# Nanobody design against a plasmid pRiA4b ORF-3-like protein

The target was the plasmid pRiA4b ORF-3-like protein of Acholeplasma hippikon.

Target sequence: MNFRLKIEMNNVEEIYPKGLYFVAILPVNITFLQLHKVIMACTNYQDYHQWDFNFNNEFEVKEINKFDLEMRENPFRPGTKFPDLLEAKDTVIKDFFTIMDRFIWISNISGTIQLY

Starting nanobody, numbered sequentially along the chain: QVQLQESGGGLVQPGGSLRLSCAASGSISHYLRMGWYRQAPGKQREQVATIYVSDRTTYADSVKGRFTISRDNAKNTVYLQMNSLKPEDTAVYYCNAKRITYSRKFEESWGQGTQVTVSS

Predicted starting complex, target first:
Amino acid sequence: MNFRLKIEMNNVEEIYPKGLYFVAILPVNITFLQLHKVIMACTNYQDYHQWDFNFNNEFEVKEINKFDLEMRENPFRPGTKFPDLLEAKDTVIKDFFTIMDRFIWISNISGTIQLY
Amino acid sequence: QVQLQESGGGLVQPGGSLRLSCAASGSISHYLRMGWYRQAPGKQREQVATIYVSDRTTYADSVKGRFTISRDNAKNTVYLQMNSLKPEDTAVYYCNAKRITYSRKFEESWGQGTQVTVSS
């Protein structure tokens, strides 16, 4: 079973004046790490930037690092609310896309992904 | 709305153990996060243990090493194993779950709570 996803890039008008998007047909059980790799391959961006998939600032799916955990335990500003944090290599896209049809992924090149 | 039903609370002596269960009335495949919170009299509700759909877990510092959260997807149930109980663990324990709704919003569900009392 596959999802058909529209992957739309933000802030690319200097290179692509009419915008840039991709349509990808992907198995529903791939991980968010694998989805990230697909996006990097489609966009030809180098895969060394920090990235995450953000769902209405309620969930963040990323490669979790020590700083993420430390900031939640001891935030710079007390009382800061953080999204719930999920490990990208362990989270399959069907867990979000079966119900939700749009979210924002963020790297140095932000974009949106939706069922198409 | 999915209902959450806690069980397994009770009265126990210090150093004892209890296992709490939280049964969901529907599939937990829509729940991205489930967990346990507790509220002692006169205190704010606090996070105790959380399990995510990825099986990542987090614990409050006060329970690390003593409490273990786990889940059984086939039974739609989340467990909290509480060992080495202390009087300060006395509270009402609430099951909590968070999911994405069809309208692209997040919804939190709470159980009614189960009392845990640790006393001589």
């Amino acid at each position: 079973m596959n999802f058909r996803l529209k992957i739309e890039m933000n802030n690319v008008e200097e290179i692509y004046p009419k915008g840039l998007y991709f349509v990808a047909i992907l198995p529903v059980n791939i991980t968010f790490l694998q989805l990230h790799k697909v996006i990097m391959a489609c966009t030809n961006y180098q895969d060394y930037h920090q990235w995450d998939f953000n769902f209405n600032n309620e969930f963040e799916v990323k490669e979790i690092n020590k700083f993420d955990l430390e900031m939640r335990e001891n935030p710079f500003r007390p009382g800061t609310k953080f999204p719930d944090l999920l490990e990208a290599k362990d989270t399959v896209i069907k867990d979000f896309f079966t119900i939700m049809d749009r979210f924002i992924w963020i790297s140095n090149i932000s974009g949106t992904i939706q069922l198409y | 709305q999915v209902q959450l039903q806690e069980s397994g609370g009770g009265l126990v002596q210090p150093g004892g153990s209890l296992r709490l269960s939280c049964a969901a009335s529907g599939s937990i495949s829509h729940y991205l996060r489930m967990g346990w919170y507790r509220q002692a009299p006169g205190k704010q509700r606090e996070q105790v243990a959380t399990i995510y759909v990825s099986d990542r877990t987090t614990y409050a510092d006060s329970v690390k090493g003593r409490f273990t959260i786990s889940r059984d997807n086939a039974k739609n149930t989340v467990y909290l194993q509480m060992n080495s109980l202390k009087p300060e663990d006395t509270a009402v324990y609430y099951c909590n779950a968070k999911r994405i709704t069809y309208s692209r919003k997040f919804e939190e569900s709470w159980g009614q709570g189960t009392q845990v009392t640790v006393s001589s």

Every structure and binding outcome here was computed, not measured.

## CDR3 and the target's E58, F59 and D84

The first candidate, Y102F/F106L, had a negative predicted effect. In CDR3, the binder's F106 had rested against target F55, N56, E58 and F59, while its Y102 only grazed target I99. The candidate could not be placed reliably, so neither edit could be singled out.

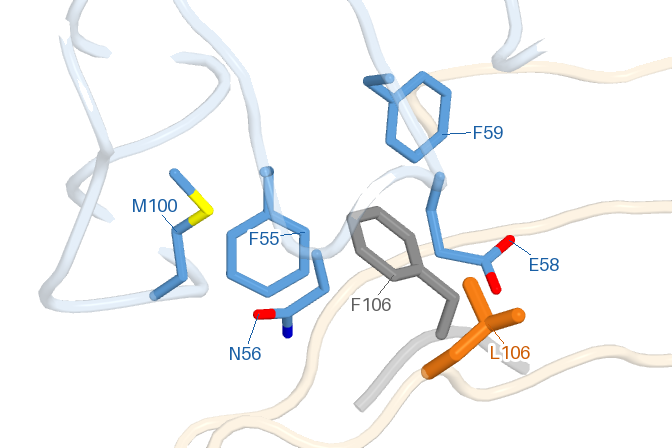
F106L near target F55, N56, E58 and F59, with the old side chain gray, the new one orange and target residues blue. Throughout, dashed lines are the polar contacts of just the one model drawn; the description keeps to bonds found in a majority of the models.

For R33Y/T101R, the predicted effect was negative. Binder R33, in CDR1, had touched target F59 and formed a salt bridge with D84, while binder T101 was peripheral. No dependable pose emerged, perhaps because tyrosine cannot supply that positive charge.

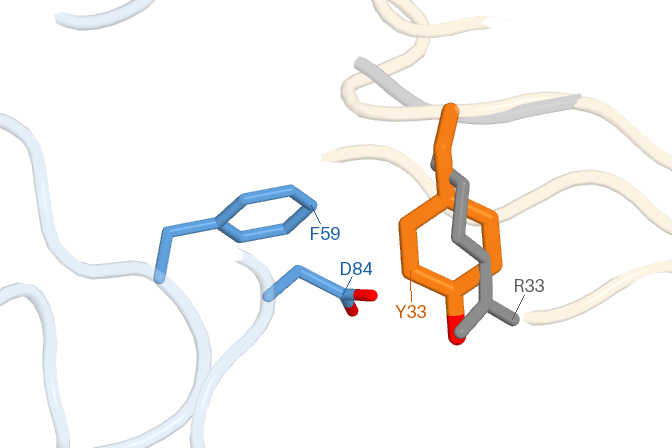
R33Y beside target F59 and D84, with the variant laid onto the earlier pose.

R56V/K98H produced a negative predicted effect and an uncertain pose. Binder K98, in CDR3, had formed salt bridges with target E58 and D84, which a shorter, mostly neutral histidine would struggle to keep. Valine also could not reproduce the side-chain hydrogen bonding of binder R56, which had reached the target's L85 backbone.

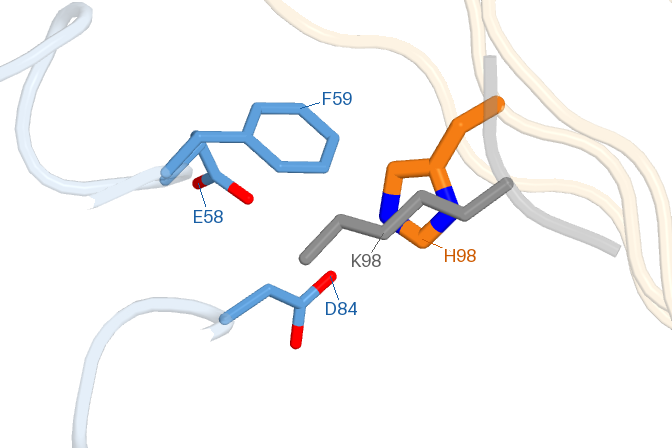
K98H near target E58, F59 and D84.

## The target's D90 and the surface around F55

With S54P, the predicted effect was positive, and this candidate became the current lead. Both serine and proline at this CDR2 position lay against target D90, and binder R33 lost its touch on F59. The contacts did not explain the gain, though proline may have steadied the loop.

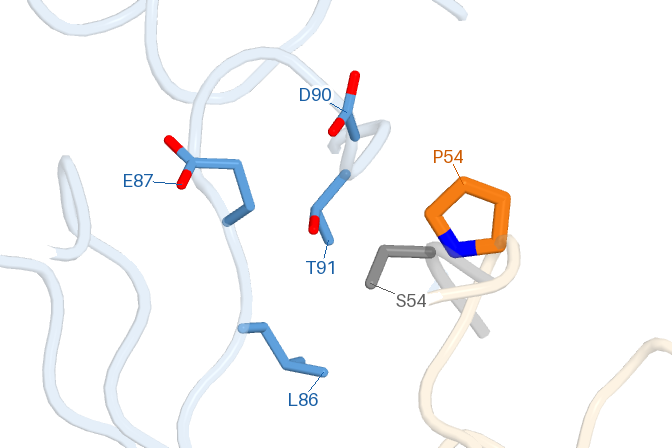
S54P near target L86, D90 and T91.

I100L/F106G had a positive predicted effect, and both edits were kept. Binder I100 had touched target F96, I99 and M100, whereas leucine met F55, E58, F59 and M100, taking over much of the surface that binder F106 had covered. G106 made a backbone hydrogen bond to target E58. Removing the ring may have made room for leucine, so the edits could have worked together.

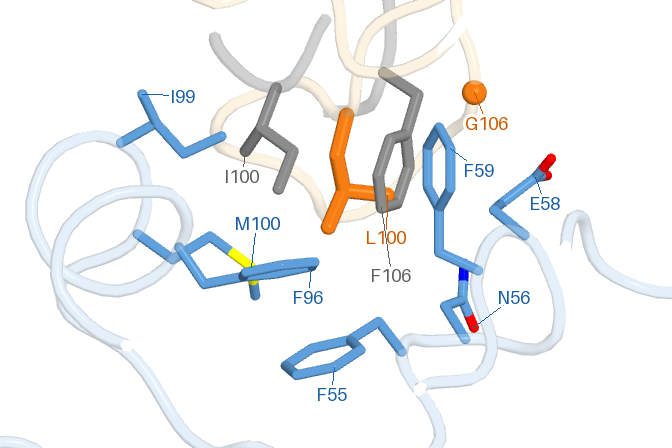
I100L/F106G among target F55, E58, F59, F96 and M100.

## The target's D84–L86 strand and N56 loop

The predicted effect of R33T/R56Q was negative. The binder adopted a different pose, in which its T33 hydrogen-bonded to target Y16 and its Q56 had no lasting partner. Losing the salt bridge to target D84 plausibly removed an anchor for the original orientation.

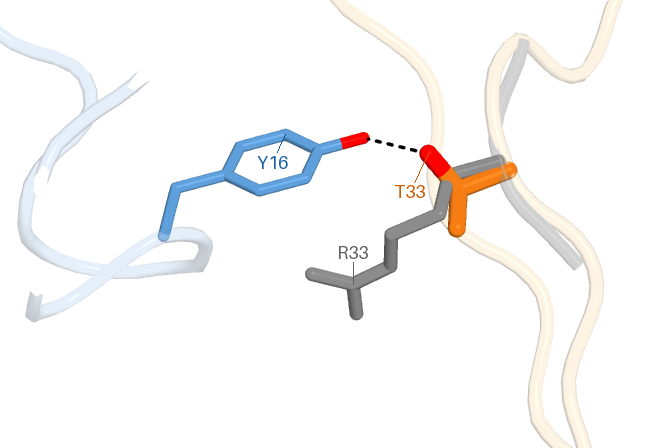
R33T beside target Y16, with the old binder laid onto the new pose.

H30S/Y52V gave a negative predicted effect. In CDR2, binder Y52 had lain against target D84 and L86 and hydrogen-bonded to D84, but valine retained only the L86 contact. In CDR1, serine gave up the contact of binder H30 with target I99. Either loss could have mattered.

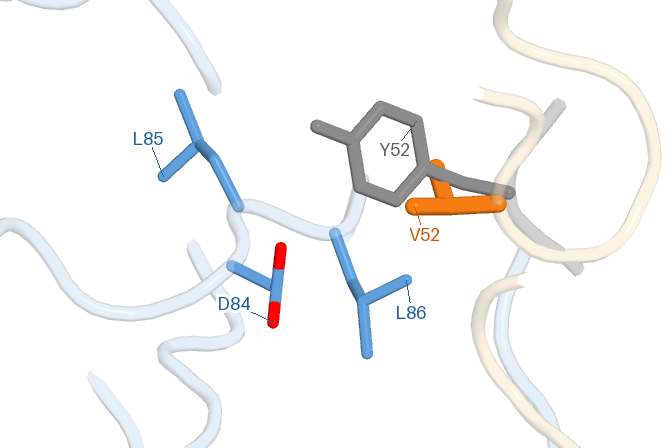
Y52V beside target D84, L85 and L86.

For V53I/R104G, the predicted effect was positive, making it the current lead. The larger isoleucine settled against target L86 and D95, where valine had only brushed L86 and T91. Binder G104 kept the backbone hydrogen bond to target N56 while removing a positive charge near target R102. Better packing and less repulsion were both plausible contributors.

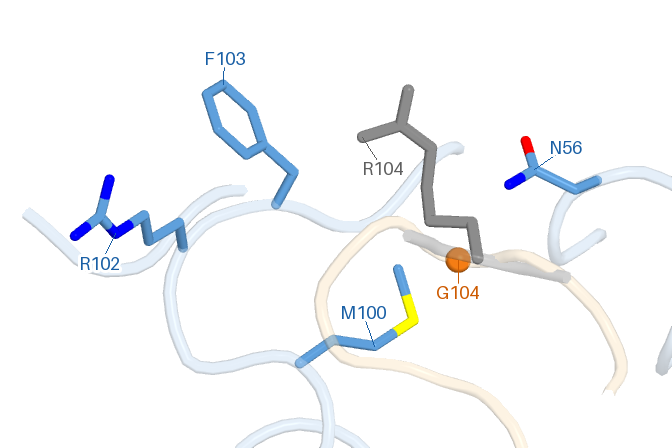
R104G near target N56, M100 and R102.

L32V/R56S/R99T/T101V had a strongly negative predicted effect, with no trustworthy pose. Binder L32, in CDR1, had sat against target F59 and F96, and binder R56 had reached I64 and the L85 backbone. Shortening them seemed likelier to matter than editing the marginal binder positions 99 and 101, but no edit was isolated.

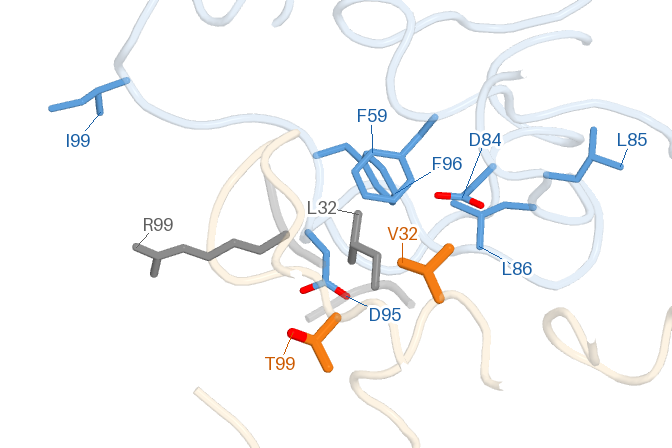
L32V and R99T near target F59, D95, F96 and I99.

## CDR2 and the target's L85–T91 stretch

The predicted effect was strongly negative for R56N/S103W. Binder N56 lost arginine's contact with target I64 and its hydrogen bond to the L85 backbone, probably because asparagine was too short. Binder W103, despite its bulk, only skimmed target N56, as serine had.

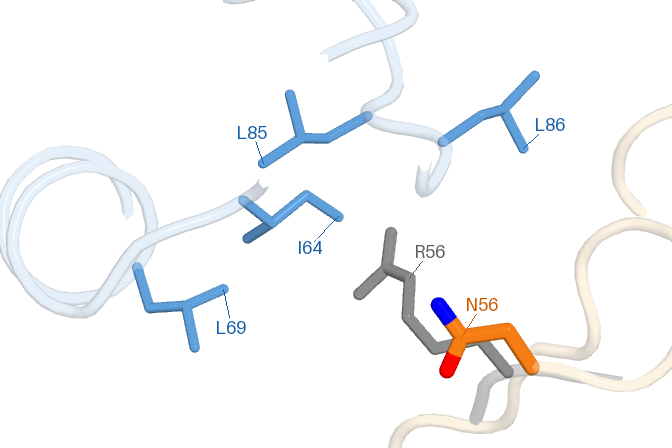
R56N near target I64, L85 and L86.

Y52L/P54R brought a large negative predicted effect. Binder R54 formed a salt bridge with target D95 in place of proline's D90 contact, while binder L52 touched L86 but lost the hydrogen bond to D84. The contacts of binder H30 with target I99 and binder R33 with F59 also disappeared. The new charge pair apparently could not offset these losses.

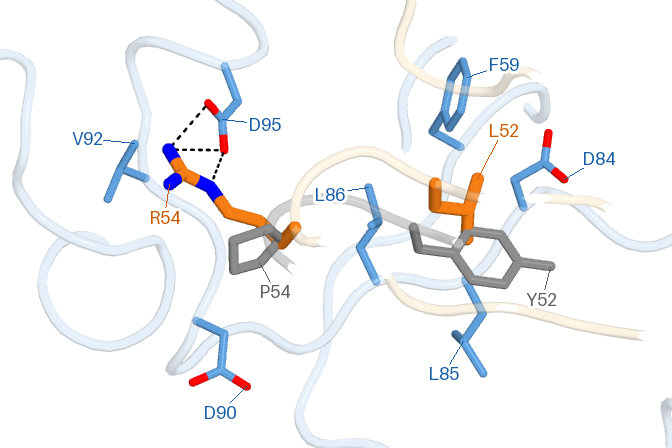
Y52L/P54R near target D84, L86, D90 and D95.

I28T/P54N/R56Q/Y102T had a positive predicted effect and replaced the current lead. Binder N54 nestled against target L86, D90 and T91 and hydrogen-bonded to T91, while binder Q56 bonded to the backbones of L85 and E87. Binder T28 stayed clear of the target, T102 remained marginal, and R33 lost its contact with target F59.

The CDR2 amides were the likeliest source of the gain, though neither was tested alone. R56Q had earlier accompanied a loss when paired with R33T, suggesting that its value depended on the rest of the interface holding the pose.

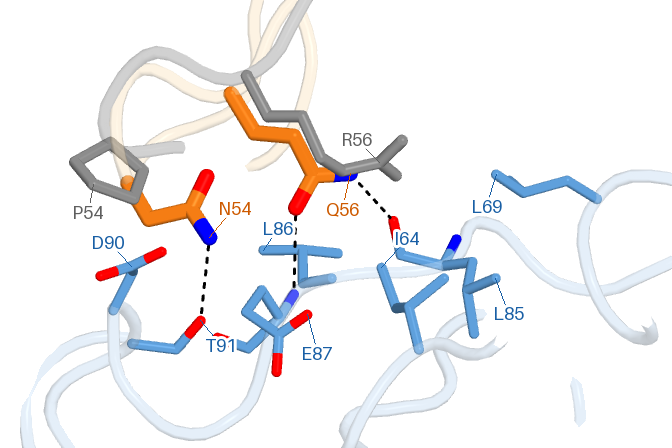
P54N and R56Q along target L85, L86, E87, D90 and T91.

## The target's F59, F96 and I99 patch and its surroundings

On its own, L32Y had a strongly negative predicted effect. Binder L32 had fitted against target F59, F96 and I99, but tyrosine met F59 and D84 instead. Binder I53 picked up F96, yet R33 lost its packing against D84, N54 its contact with D90, and K98 its bond to the E58 backbone. The larger, more polar ring seemed to disturb neighboring contacts.

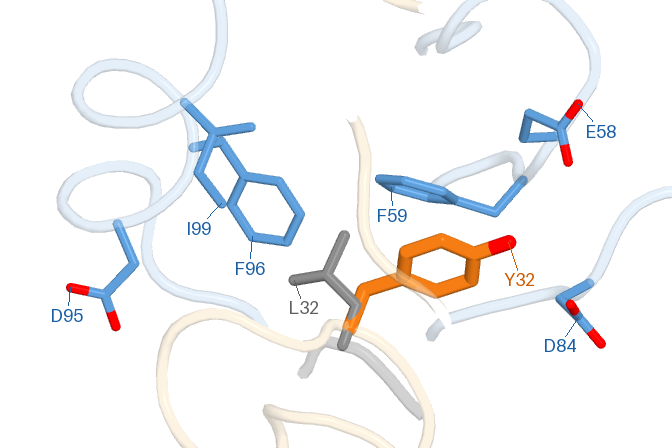
L32Y among target F59, D84, F96 and I99.

For L32R/R33K/Y52I/T102I, the predicted effect was strongly negative, and the pose was unresolved. Binder R32 brought charge to a position that had faced hydrophobic side chains, and I52 lacked the hydroxyl that had bonded to target D84. Binder K33 kept its charge but changed shape, while position 102 had been peripheral. Their separate contributions remained unknown.

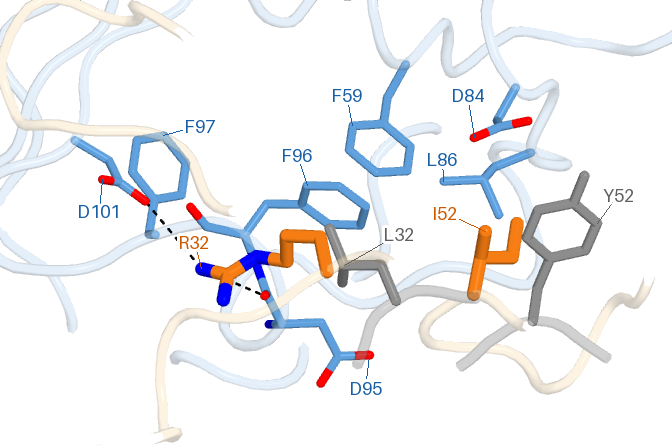
L32R and Y52I near target F59, D84, L86 and F96.

L32T alone also had a large negative predicted effect. Threonine made only faint contact with target F59 and F96. Binder I53 gained F96, but Y52 lost its hydrogen bond to D84 and N54 lost contact with D90. Together with L32Y, this suggested that the patch suited leucine's size and nonpolar character, and that its fit helped position CDR2.

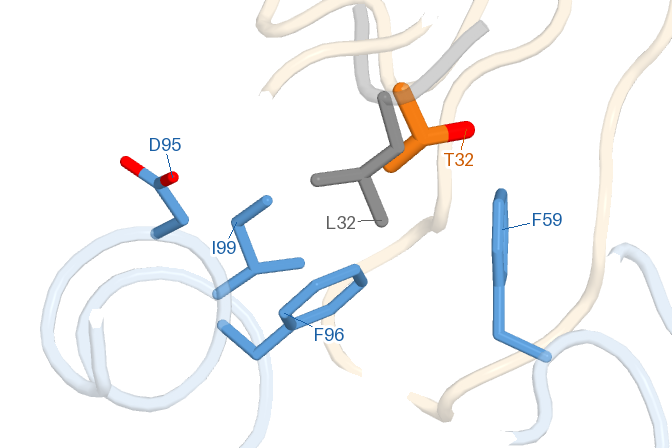
L32T near target F59, F96 and I99.

The predicted effect of H30Y/N54S/Q56R/L100I was strongly negative. Binder Y30 and I53 gained packing against target I99 and L86, respectively, but the other edits restored starting residues. Binder S54 lost target L86 and T91, R56 regained I64 but lost the E87 backbone bond, and I100 lost F59 and F96. Those losses probably outweighed the gains.

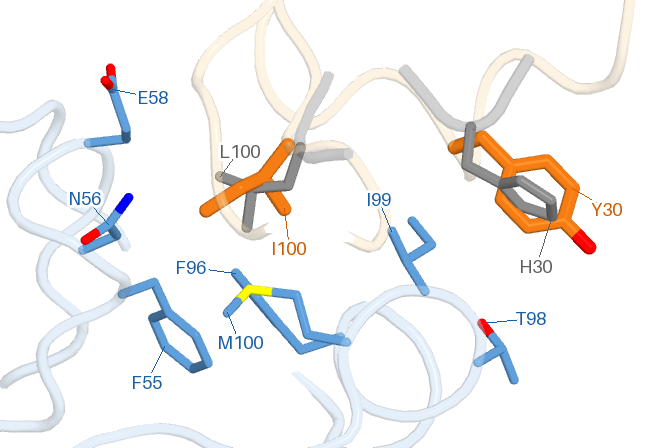
L100I and H30Y near target F55, F96, I99 and M100.

I53T/Q56E yielded a strongly negative predicted effect. The pose shifted, neither new residue held a contact, and binder N54 lost target D90. Threonine gave up isoleucine's packing against target D95. Glutamate lacks glutamine's side-chain hydrogen-bond donor, and its charge may have been unwelcome on this acidic surface.

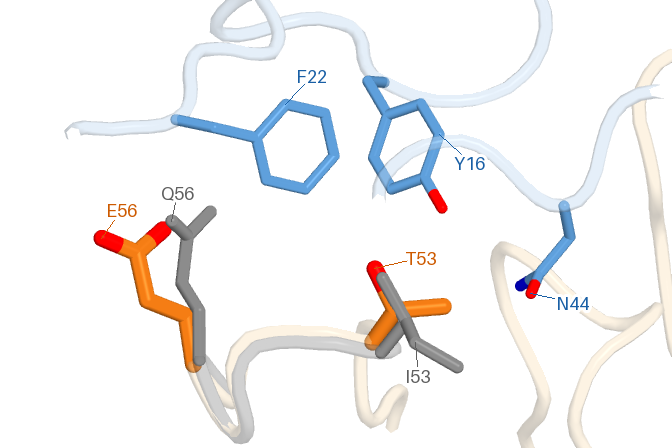
I53T/Q56E with target Y16, F22 and N44, the old binder laid onto the new pose.

## The whole interface

The best design overall carried I28T/V53I/S54N/R56Q/I100L/Y102T/R104G/F106G relative to the start. Its predicted binding was far better, and its interface was modelled with confidence, although framework residue D61 still lay near the like charge of target E73.

Final sequence: QVQLQESGGGLVQPGGSLRLSCAASGSTSHYLRMGWYRQAPGKQREQVATIYINDQTTYADSVKGRFTISRDNAKNTVYLQMNSLKPEDTAVYYCNAKRLTTSGKGEESWGQGTQVTVSS

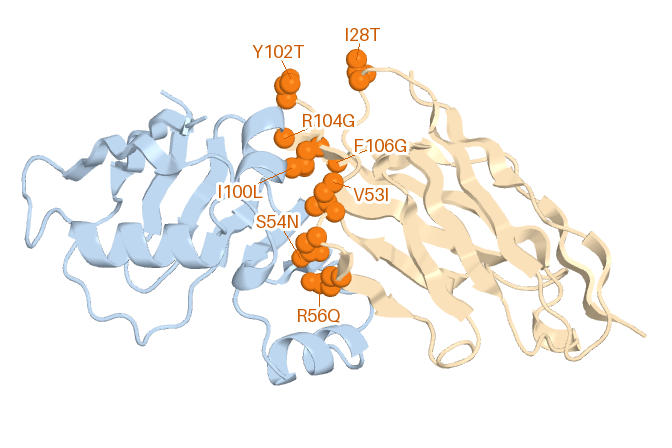
The final complex, with the target pale blue, the binder pale orange and side chains that differ from the start as orange spheres.

The predictions favored leucines at binder positions 32 and 100, covering the target's hydrophobic surface of F55, F59, F96, I99 and M100. Position 32 had the clearest evidence, since tyrosine and threonine each did much worse as single edits. Beside that surface, the favored binder offered R33 and K98 to the acidic D84 and E58, with Y52 hydrogen-bonding to D84 and resting on L86.

In CDR2, the predictions favored isoleucine at 53 against target D95, asparagine at 54 for T91, and glutamine at 56 for the L85 and E87 backbones. In CDR3, they favored glycines at 104 and 106, bonding through their backbones to target N56 and E58. Most of these preferences came from combined edits and were therefore less certain.

The predictions argued against bulky or polar replacements at binder position 32, removing the positive charges at 33 and 98, aliphatic residues at 52, and short or acidic side chains at 56.